A tryptophan on a strand of the target, a GNAT family acetyltransferase from Lachnospiraceae, sat where two helices and the tail of a 65-residue minibinder came together.

Target sequence: MRVVLKPVERDDITDKVMARFEQPQTTYYFITNGDEEVGVIRIVDKKDGSRKRISPIWVMSEYRNKGYARQAILEAERVYGANDWCLETILQEKGNLHLYESLGYHQTGRIDKINDRMDIVYYEKD

Starting binder: EEVEEDKKELKDFLDWVKDEFGDEGNEELDELLDFVEEELDEDMTRRDIMIYNGQLAQYTHAYTP

Predicted starting complex, target first:
């Protein structure tokens, strides 16, 4: 498995979708393994002293639980630096919590209630 | 064939987002929901589908690693 992050470019998608994507200080990537594109990851890097942020990471269902997300996050760390990251996720998605904790992320203690079924938990990596 | 399975997953995710987040007054999310719903009636590439799932996850924190 050799995961590479390929920036999403205007020619990769329709012009209409691209207009919704053009946000400052953020980059969407396709998560690739050879000729296979298995999902997307978006990195926010404001370069103002704040932490870099993963928002979101999404692996297509047929590629889940095969290590692609782990490798995508590791590759993002190789490209952007291994320190000063953050992300938020749904607390009730237990597999996601284990993934991030295995990569050195820790909960900040902030938890936002969305509804009776969902809470947002906040993670950081130093 | 694979595109049709991927579109069904996107449709299911879209419906879930509408049910859980659709009445919270977030204009950007509401516009995204309408846009993706229109796109489901069109021919979509696998890349389009990955991007739309990503954007839905971006607003809901429902990441699926």
């Amino acid at each position: 498995m050799r995961v590479v992050l390929k920036p999403v470019e205007r020619d990769d998608i329709t012009d209409k979708v691209m207009a919704r994507f053009e946000q400052p200080q953020t980059t969407y990537y396709f998560i690739t393994n050879g000729d296979e594109e298995v999902g997307v990851i978006r990195i926010v890097d404001k370069k103002d002293g704040s932490r870099k942020r993963i928002s979101p990471i999404w692996v297509m269902s047929e590629y889940r639980n095969k290590g692609y997300a782990r490798q995508a996050i590791l590759e993002a760390e190789r490209v952007y630096g291994a320190n000063d990251w953050c992300l938020e996720t749904i607390l009730q998605e237990k597999g996601n919590l284990h993934l991030y904790e295995s990569l050195g992320y820790h909960q900040t203690g902030r938890i936002d209630k969305i509804n009776d079924r969902m809470d947002i938990v906040y993670y950081e990596k130093d | 064939e694979e595109v049709e399975e991927d579109k069904k997953e996107l449709k299911d995710f879209l419906d879930w987002v509408k049910d859980e987040f659709g009445d919270e007054g977030n204009e950007e999310l509401d516009e995204l929901l309408d846009f993706v719903e229109e796109e489901l009636d069109e021919d979509m590439t696998r890349r389009d589908i990955m991007i739309y799932n990503g954007q839905l996850a971006q607003y809901t924190h429902a990441y699926t690693p």

That tryptophan was W58. Every binding verdict here, like every structure, came from prediction rather than measurement.

## Step 1: F13Y/F35W

Binder F13, in helix 1, rested on target W58, while F35, in helix 2, lay against target K16, V17 and R20. The F13Y/F35W variant was predicted to keep about the affinity of the start, which remained the running best. The tyrosine still met W58 and the tryptophan lost V17, so larger rings apparently offered little.

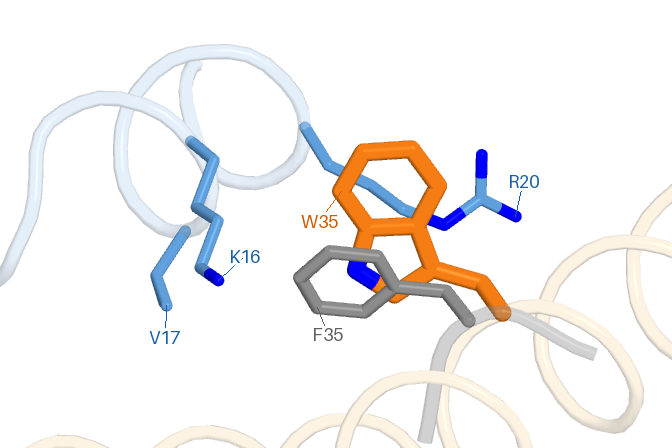
F35W beside target K16, V17 and R20, with the old side chain gray, the new one orange and target residues blue. Only one of the repeated predictions is pictured each time, with dashes for its possible hydrogen bonds; only those that persist from model to model count as bonds in the text.

## Step 2: E20P/I51E

Binder E20, in helix 1, hydrogen-bonded to target N115, paired with R117 and touched M118. I51, in helix 3, nestled among target V8, I13, F21 and F30. With E20P/I51E, the target was expected to find the binder a far looser partner. Proline lost both polar links, and the new glutamate lost target F21 and F30. Either proline in a helix or charge in a greasy pocket could explain the drop.

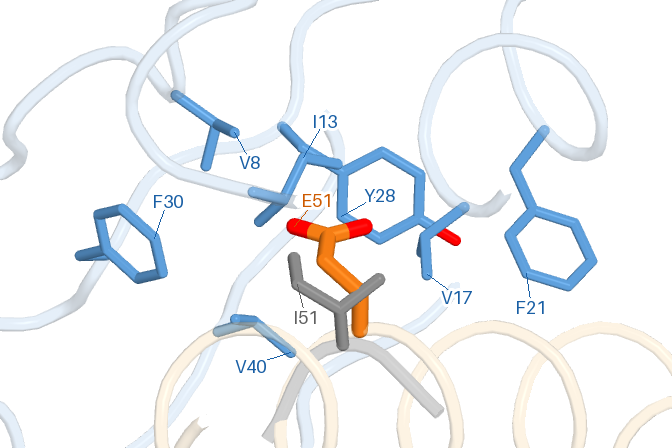
I51E among target V8, I13, F21, Y28 and F30.

## Step 3: E9N/T60E

Binder E9, in helix 1, bonded to target S61 and R64, while T60, in helix 3, grazed target I90 and I120. With E9N/T60E introduced, predicted affinity fell. The asparagine had no stable partner, the new glutamate engaged target W58 and R64, and the binder shifted. Helix 1 lost other contacts too, which may have outweighed the gains.

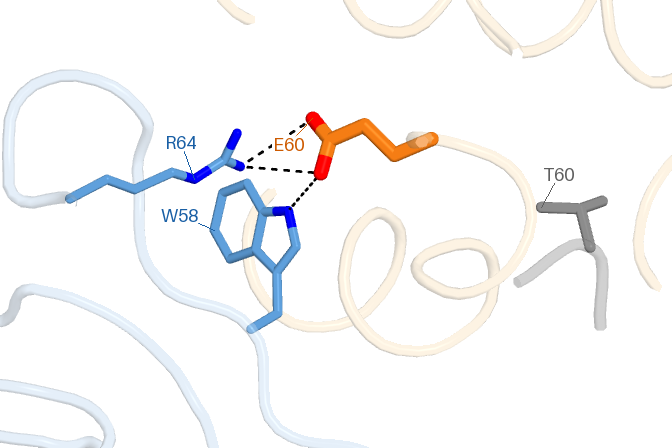
T60E near target W58 and R64, with the old binder laid onto the new pose.

## Step 4: H61Y

In the binder's tail, H61 hydrogen-bonded to target E88 and touched I120. For H61Y, the computed verdict was essentially no change. Tyrosine gave up the hydrogen bond but added contact with target T89, plausibly an even trade.

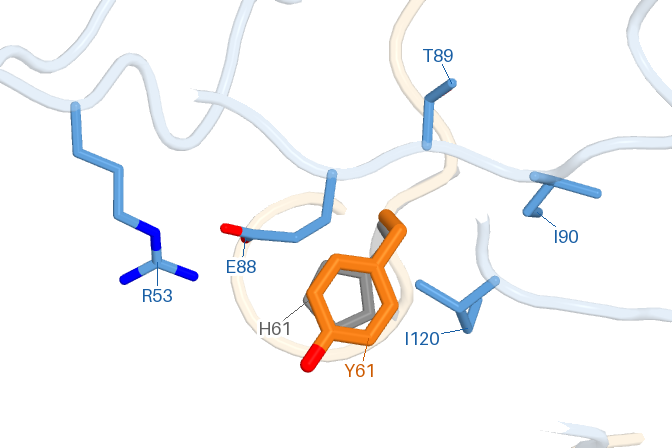
H61Y beside target E88, T89 and I120.

## Step 5: D48I

Binder D48, in helix 3, only brushed target I13. Following D48I, the complex showed severely impaired binding in the prediction. The binder could not be placed reliably, so contacts offered no explanation. Perhaps a branched, oily side chain suited this spot poorly.

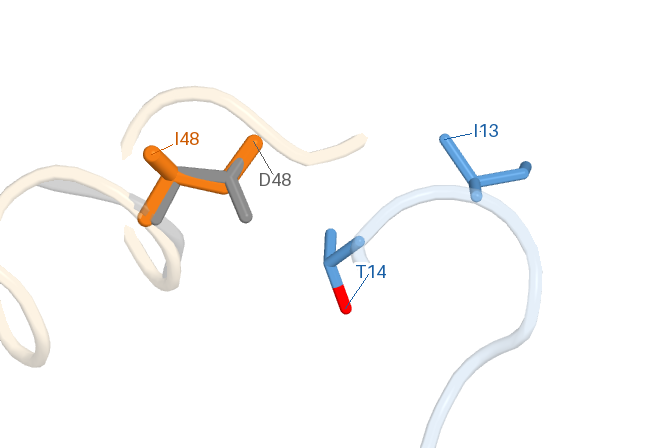
D48I near target I13 and T14.

## Step 6: E9A/F13Y

The binder was changed at E9, partner to target S61 and R64, and at F13, neighbor to target W58. What followed for predicted binding was no net effect. Alanine made no lasting contact and tyrosine stayed on W58, suggesting that the glutamate's polar links were dispensable.

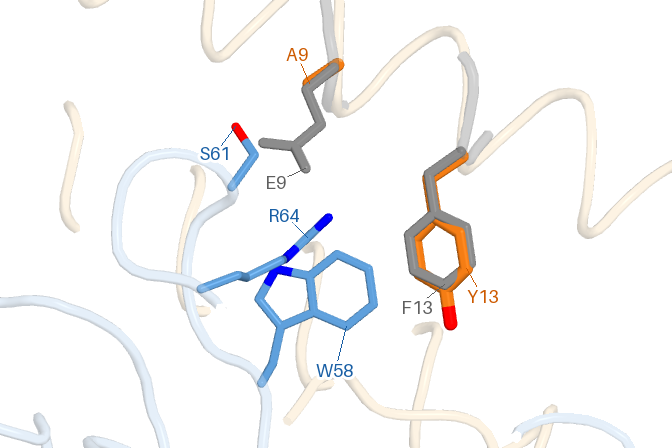
E9A/F13Y beside target W58, S61 and R64.

## Step 7: P65V

The binder's last residue, P65, leaned on target N96 and L99. The P65V variant was predicted to gain affinity and became the running best. Valine kept both contacts, reached target A69 and formed a backbone hydrogen bond with target N65. Proline lacks a backbone NH, so supplying one probably helped, as may the added nonpolar contact.

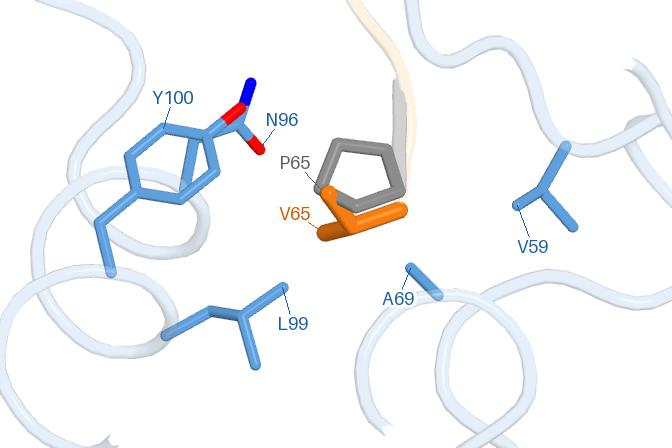
P65V among target V59, A69, N96 and L99.

## Step 8: A57L

Binder A57, in helix 3, sat against target P56 and W58. Adding A57L to the P65V design made it a much looser partner in the model. Leucine touched the same pair, but binder F13 lost target W58 and binder Y63 lost its bond to target S55. The extra bulk probably pushed neighboring contacts apart.

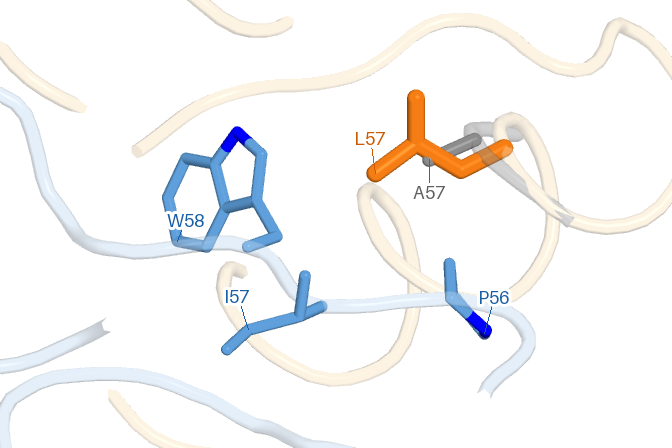
A57L against target P56, I57 and W58.

## Step 9: F35D

Binder F35 lay along target K16 and R20. With F35D introduced, modelled affinity held steady. Aspartate formed salt bridges with both positive residues, so charge pairing apparently served about as well as the ring.

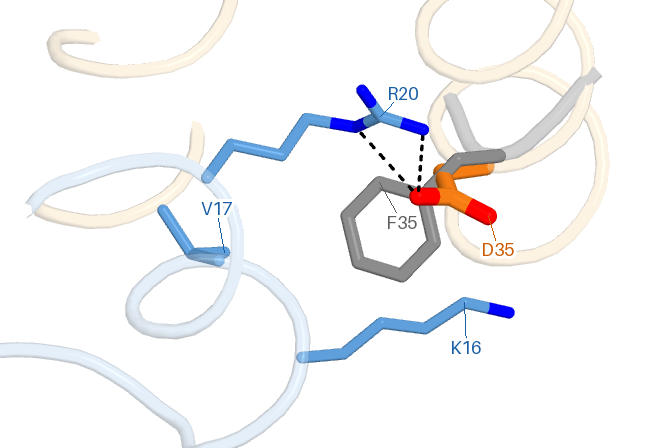
F35D beside target K16, V17 and R20.

## Step 10: F35V/A62W

Binder F35 touched target K16 and R20, while tail residue A62 skimmed target W58 and I90. The predicted verdict on F35V/A62W was no real change. Valine kept only R20, and tryptophan reached target I90, E93 and M118. A loss and a gain may have cancelled, or neither mattered much.

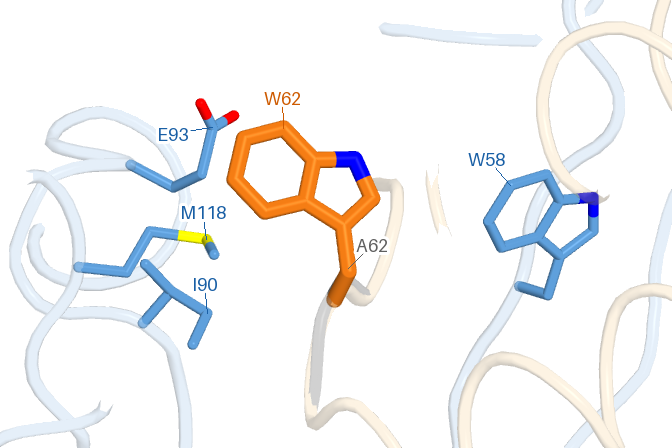
A62W among target W58, I90, E93 and M118.

## Step 11: D6T/T60Q

Binder D6, in helix 1, touched target M60 near the like-charged E62, and binder T60 hardly reached target I90 and I120. Following D6T/T60Q, computed binding was greatly impaired. Threonine kept M60 and glutamine only grazed I120. Binder F13 came off target W58 and the tail lost contacts, but nothing clearly explained so large a drop.

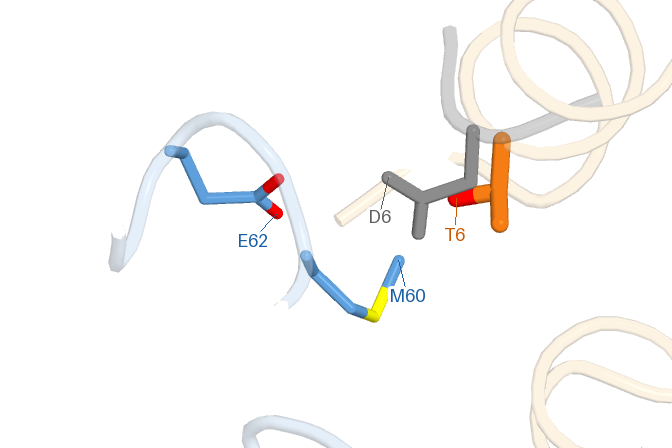
D6T beside target M60 and E62.

## Step 12: E9D/F21L

Helix 1 was changed at E9, which hydrogen-bonded to target S61, and at F21, which covered target I114 and M118. No net effect on binding was predicted. Aspartate kept the S61 bond and leucine kept M118, which may have been enough despite losing I114.

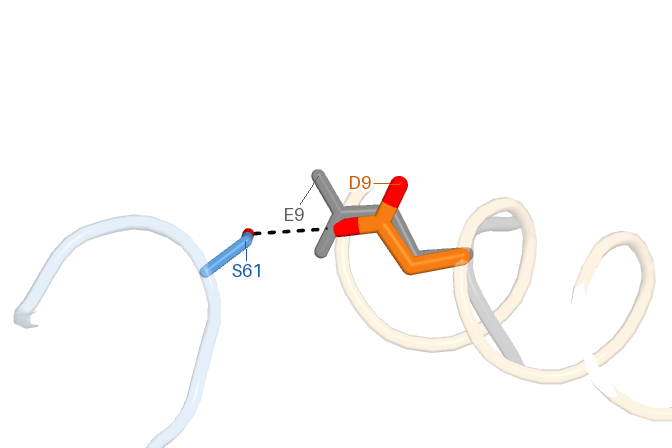
E9D next to target S61.

## Step 13: G54Y

Binder G54, in helix 3, faced target Y28, V40, P56 and W58 with minimal contact. The G54Y variant was predicted to lose a great deal of affinity. Tyrosine made broad contact, including hydrogen bonds to target R42 and the S55 backbone. However, binder I51 lost target V8 and F30, and binder A57 lost target P56. The ring probably acted as a wedge beneath the helix.

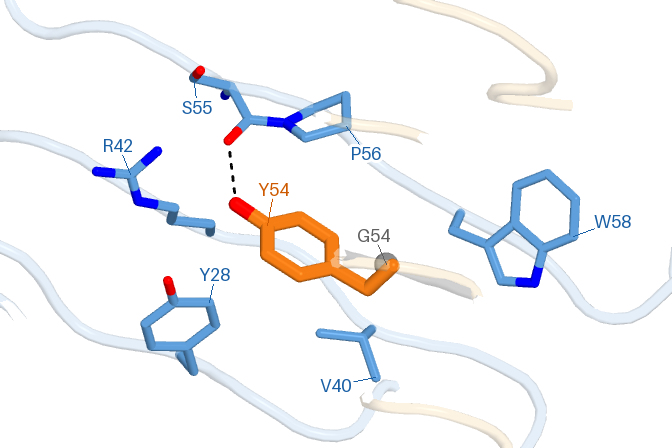
G54Y among target Y28, V40, R42, S55 and P56.

## Step 14: E31S/D48S

Binder E31, in helix 2, brushed target R20. In the running best, D48 touched target T14 and V17 and bonded to the T14 backbone. With E31S/D48S, the target was expected to find an essentially unchanged partner. Neither serine made firm contact, suggesting that the earlier trouble with D48I came from adding isoleucine more than from removing aspartate.

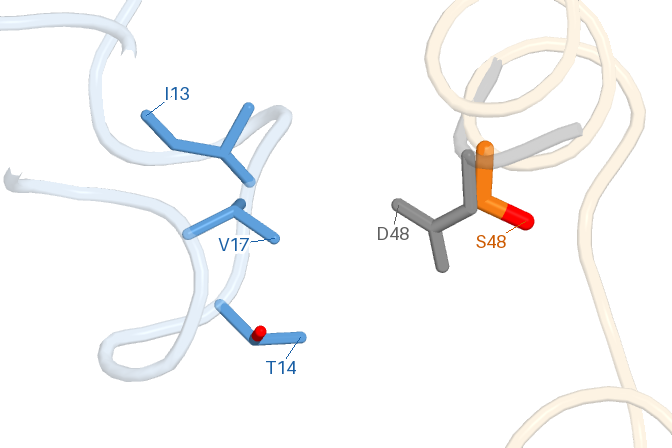
D48S near target I13, T14 and V17.

## Step 15: R46K/Y63W

Binder R46, in helix 3, bonded to the target's E37 backbone and paired with E62. Binder Y63, in the tail, hydrogen-bonded to target S55 and N96 and lay on P56 and I57. With R46K/Y63W introduced, predicted affinity fell. Lysine lost both of arginine's links, while tryptophan touched more of the target but dropped the S55 bond. Either loss could have been responsible.

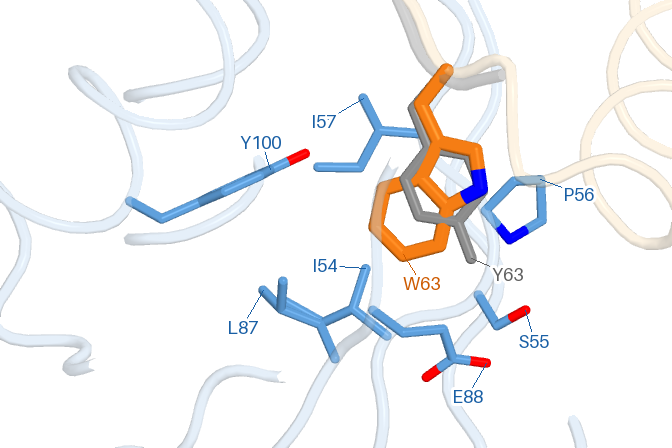
Y63W among target S55, P56, I57, E88 and Y100.

## Step 16: N53L/T64K

Binder N53, in helix 3, touched target W58. Tail residue T64 met target W58 and R64 and paired its backbone with those of I57 and V59. For N53L/T64K, the computed verdict was improvement, and both joined P65V in the running best. Leucine spanned target W58 and M60, lysine preserved the backbone pairing, and binder E9 gained contacts with W58 and M60. Better nonpolar packing was a plausible cause, though neither substitution was tested alone.

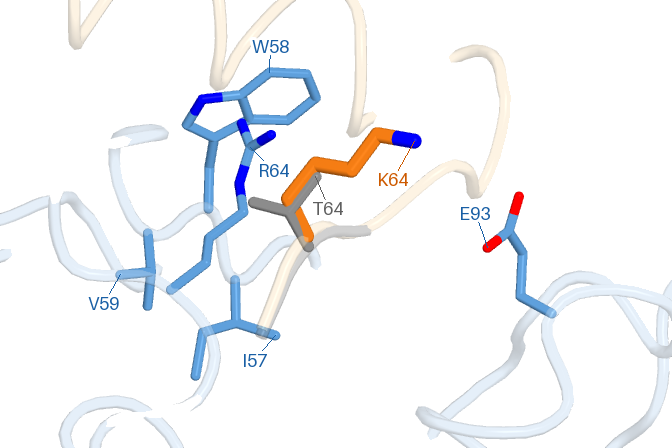
T64K beside target I57, W58, V59 and R64.

## Step 17: I51M/Y63N

Binder I51 filled the pocket of target V8, V17, F21, Y28 and F30, while binder Y63 met target S55, P56, I57 and N96. Following I51M/Y63N, the modelled complex showed roughly unchanged binding, and the running best stood. Methionine kept the pocket's occupant nonpolar. Asparagine found hydrogen bonds to target T89 and the I57 and E88 backbones, perhaps making up for the missing ring.

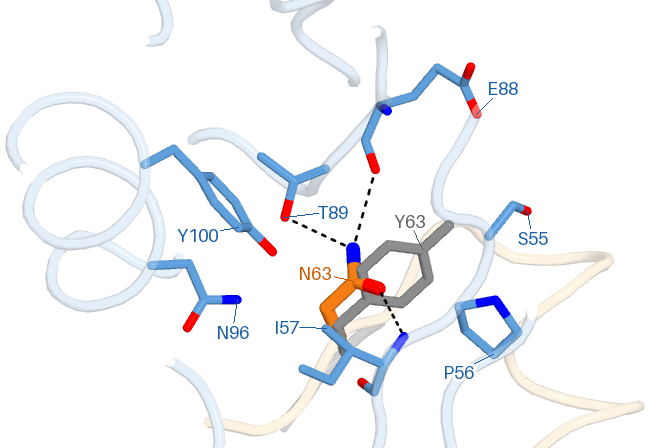
Y63N among target S55, I57, E88, T89 and N96.

## Step 18: D6Y/L53W

The binder was changed at D6, on target M60 near E62, and at L53, on target W58 and M60. What followed for predicted binding was heavy impairment. Both rings kept those contacts, and tyrosine hydrogen-bonded to E62, but binder E9 lost its hold on W58 and M60. The added bulk may have crowded this patch.

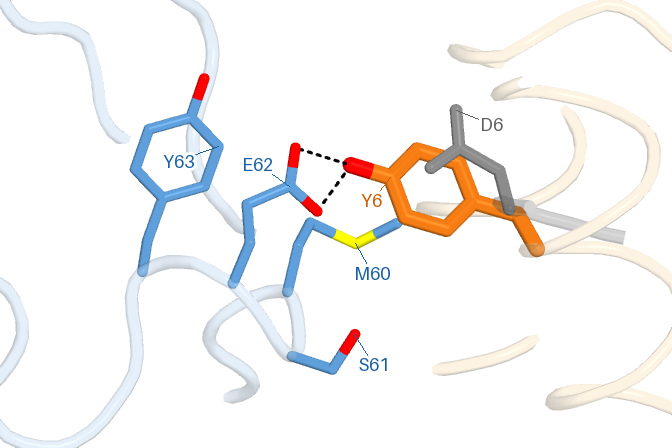
D6Y beside target M60, S61, E62 and Y63.

## What this target wants

The best design carried N53L/T64K/P65V. It was predicted to bind far better than the start, with a confidently modelled interface.

Final binder: EEVEEDKKELKDFLDWVKDEFGDEGNEELDELLDFVEEELDEDMTRRDIMIYLGQLAQYTHAYKV

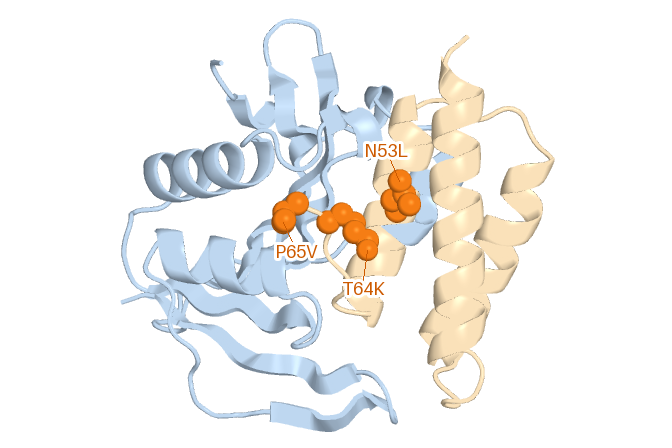
The final complex, with the target pale blue, the binder pale orange and the N53L/T64K/P65V side chains as orange spheres.

The predictions favored a closely seated helix 3. That meant a nonpolar residue at binder position 51 for the pocket around target F21 and F30, leucine at 53 against target W58 and M60, and small residues at 54 and 57. Binder R47, M50 and Q58 also lined the interface but were never varied. In the tail, the predictions favored backbone pairing at 64 and valine over proline at 65, while 63 accepted tyrosine or asparagine, both making side-chain hydrogen bonds.

Binder position 35 took aromatic, aliphatic or acidic side chains, and 9 tolerated alanine or aspartate. The clearest things to avoid were bulk at 54 or 57 and isoleucine at 48, where small polar residues fitted. Charge at 51, proline at 20, tryptophan at 53 or 63, and replacements of D6, R46 or T60 were also suspect, although each was disfavored only as part of a pair.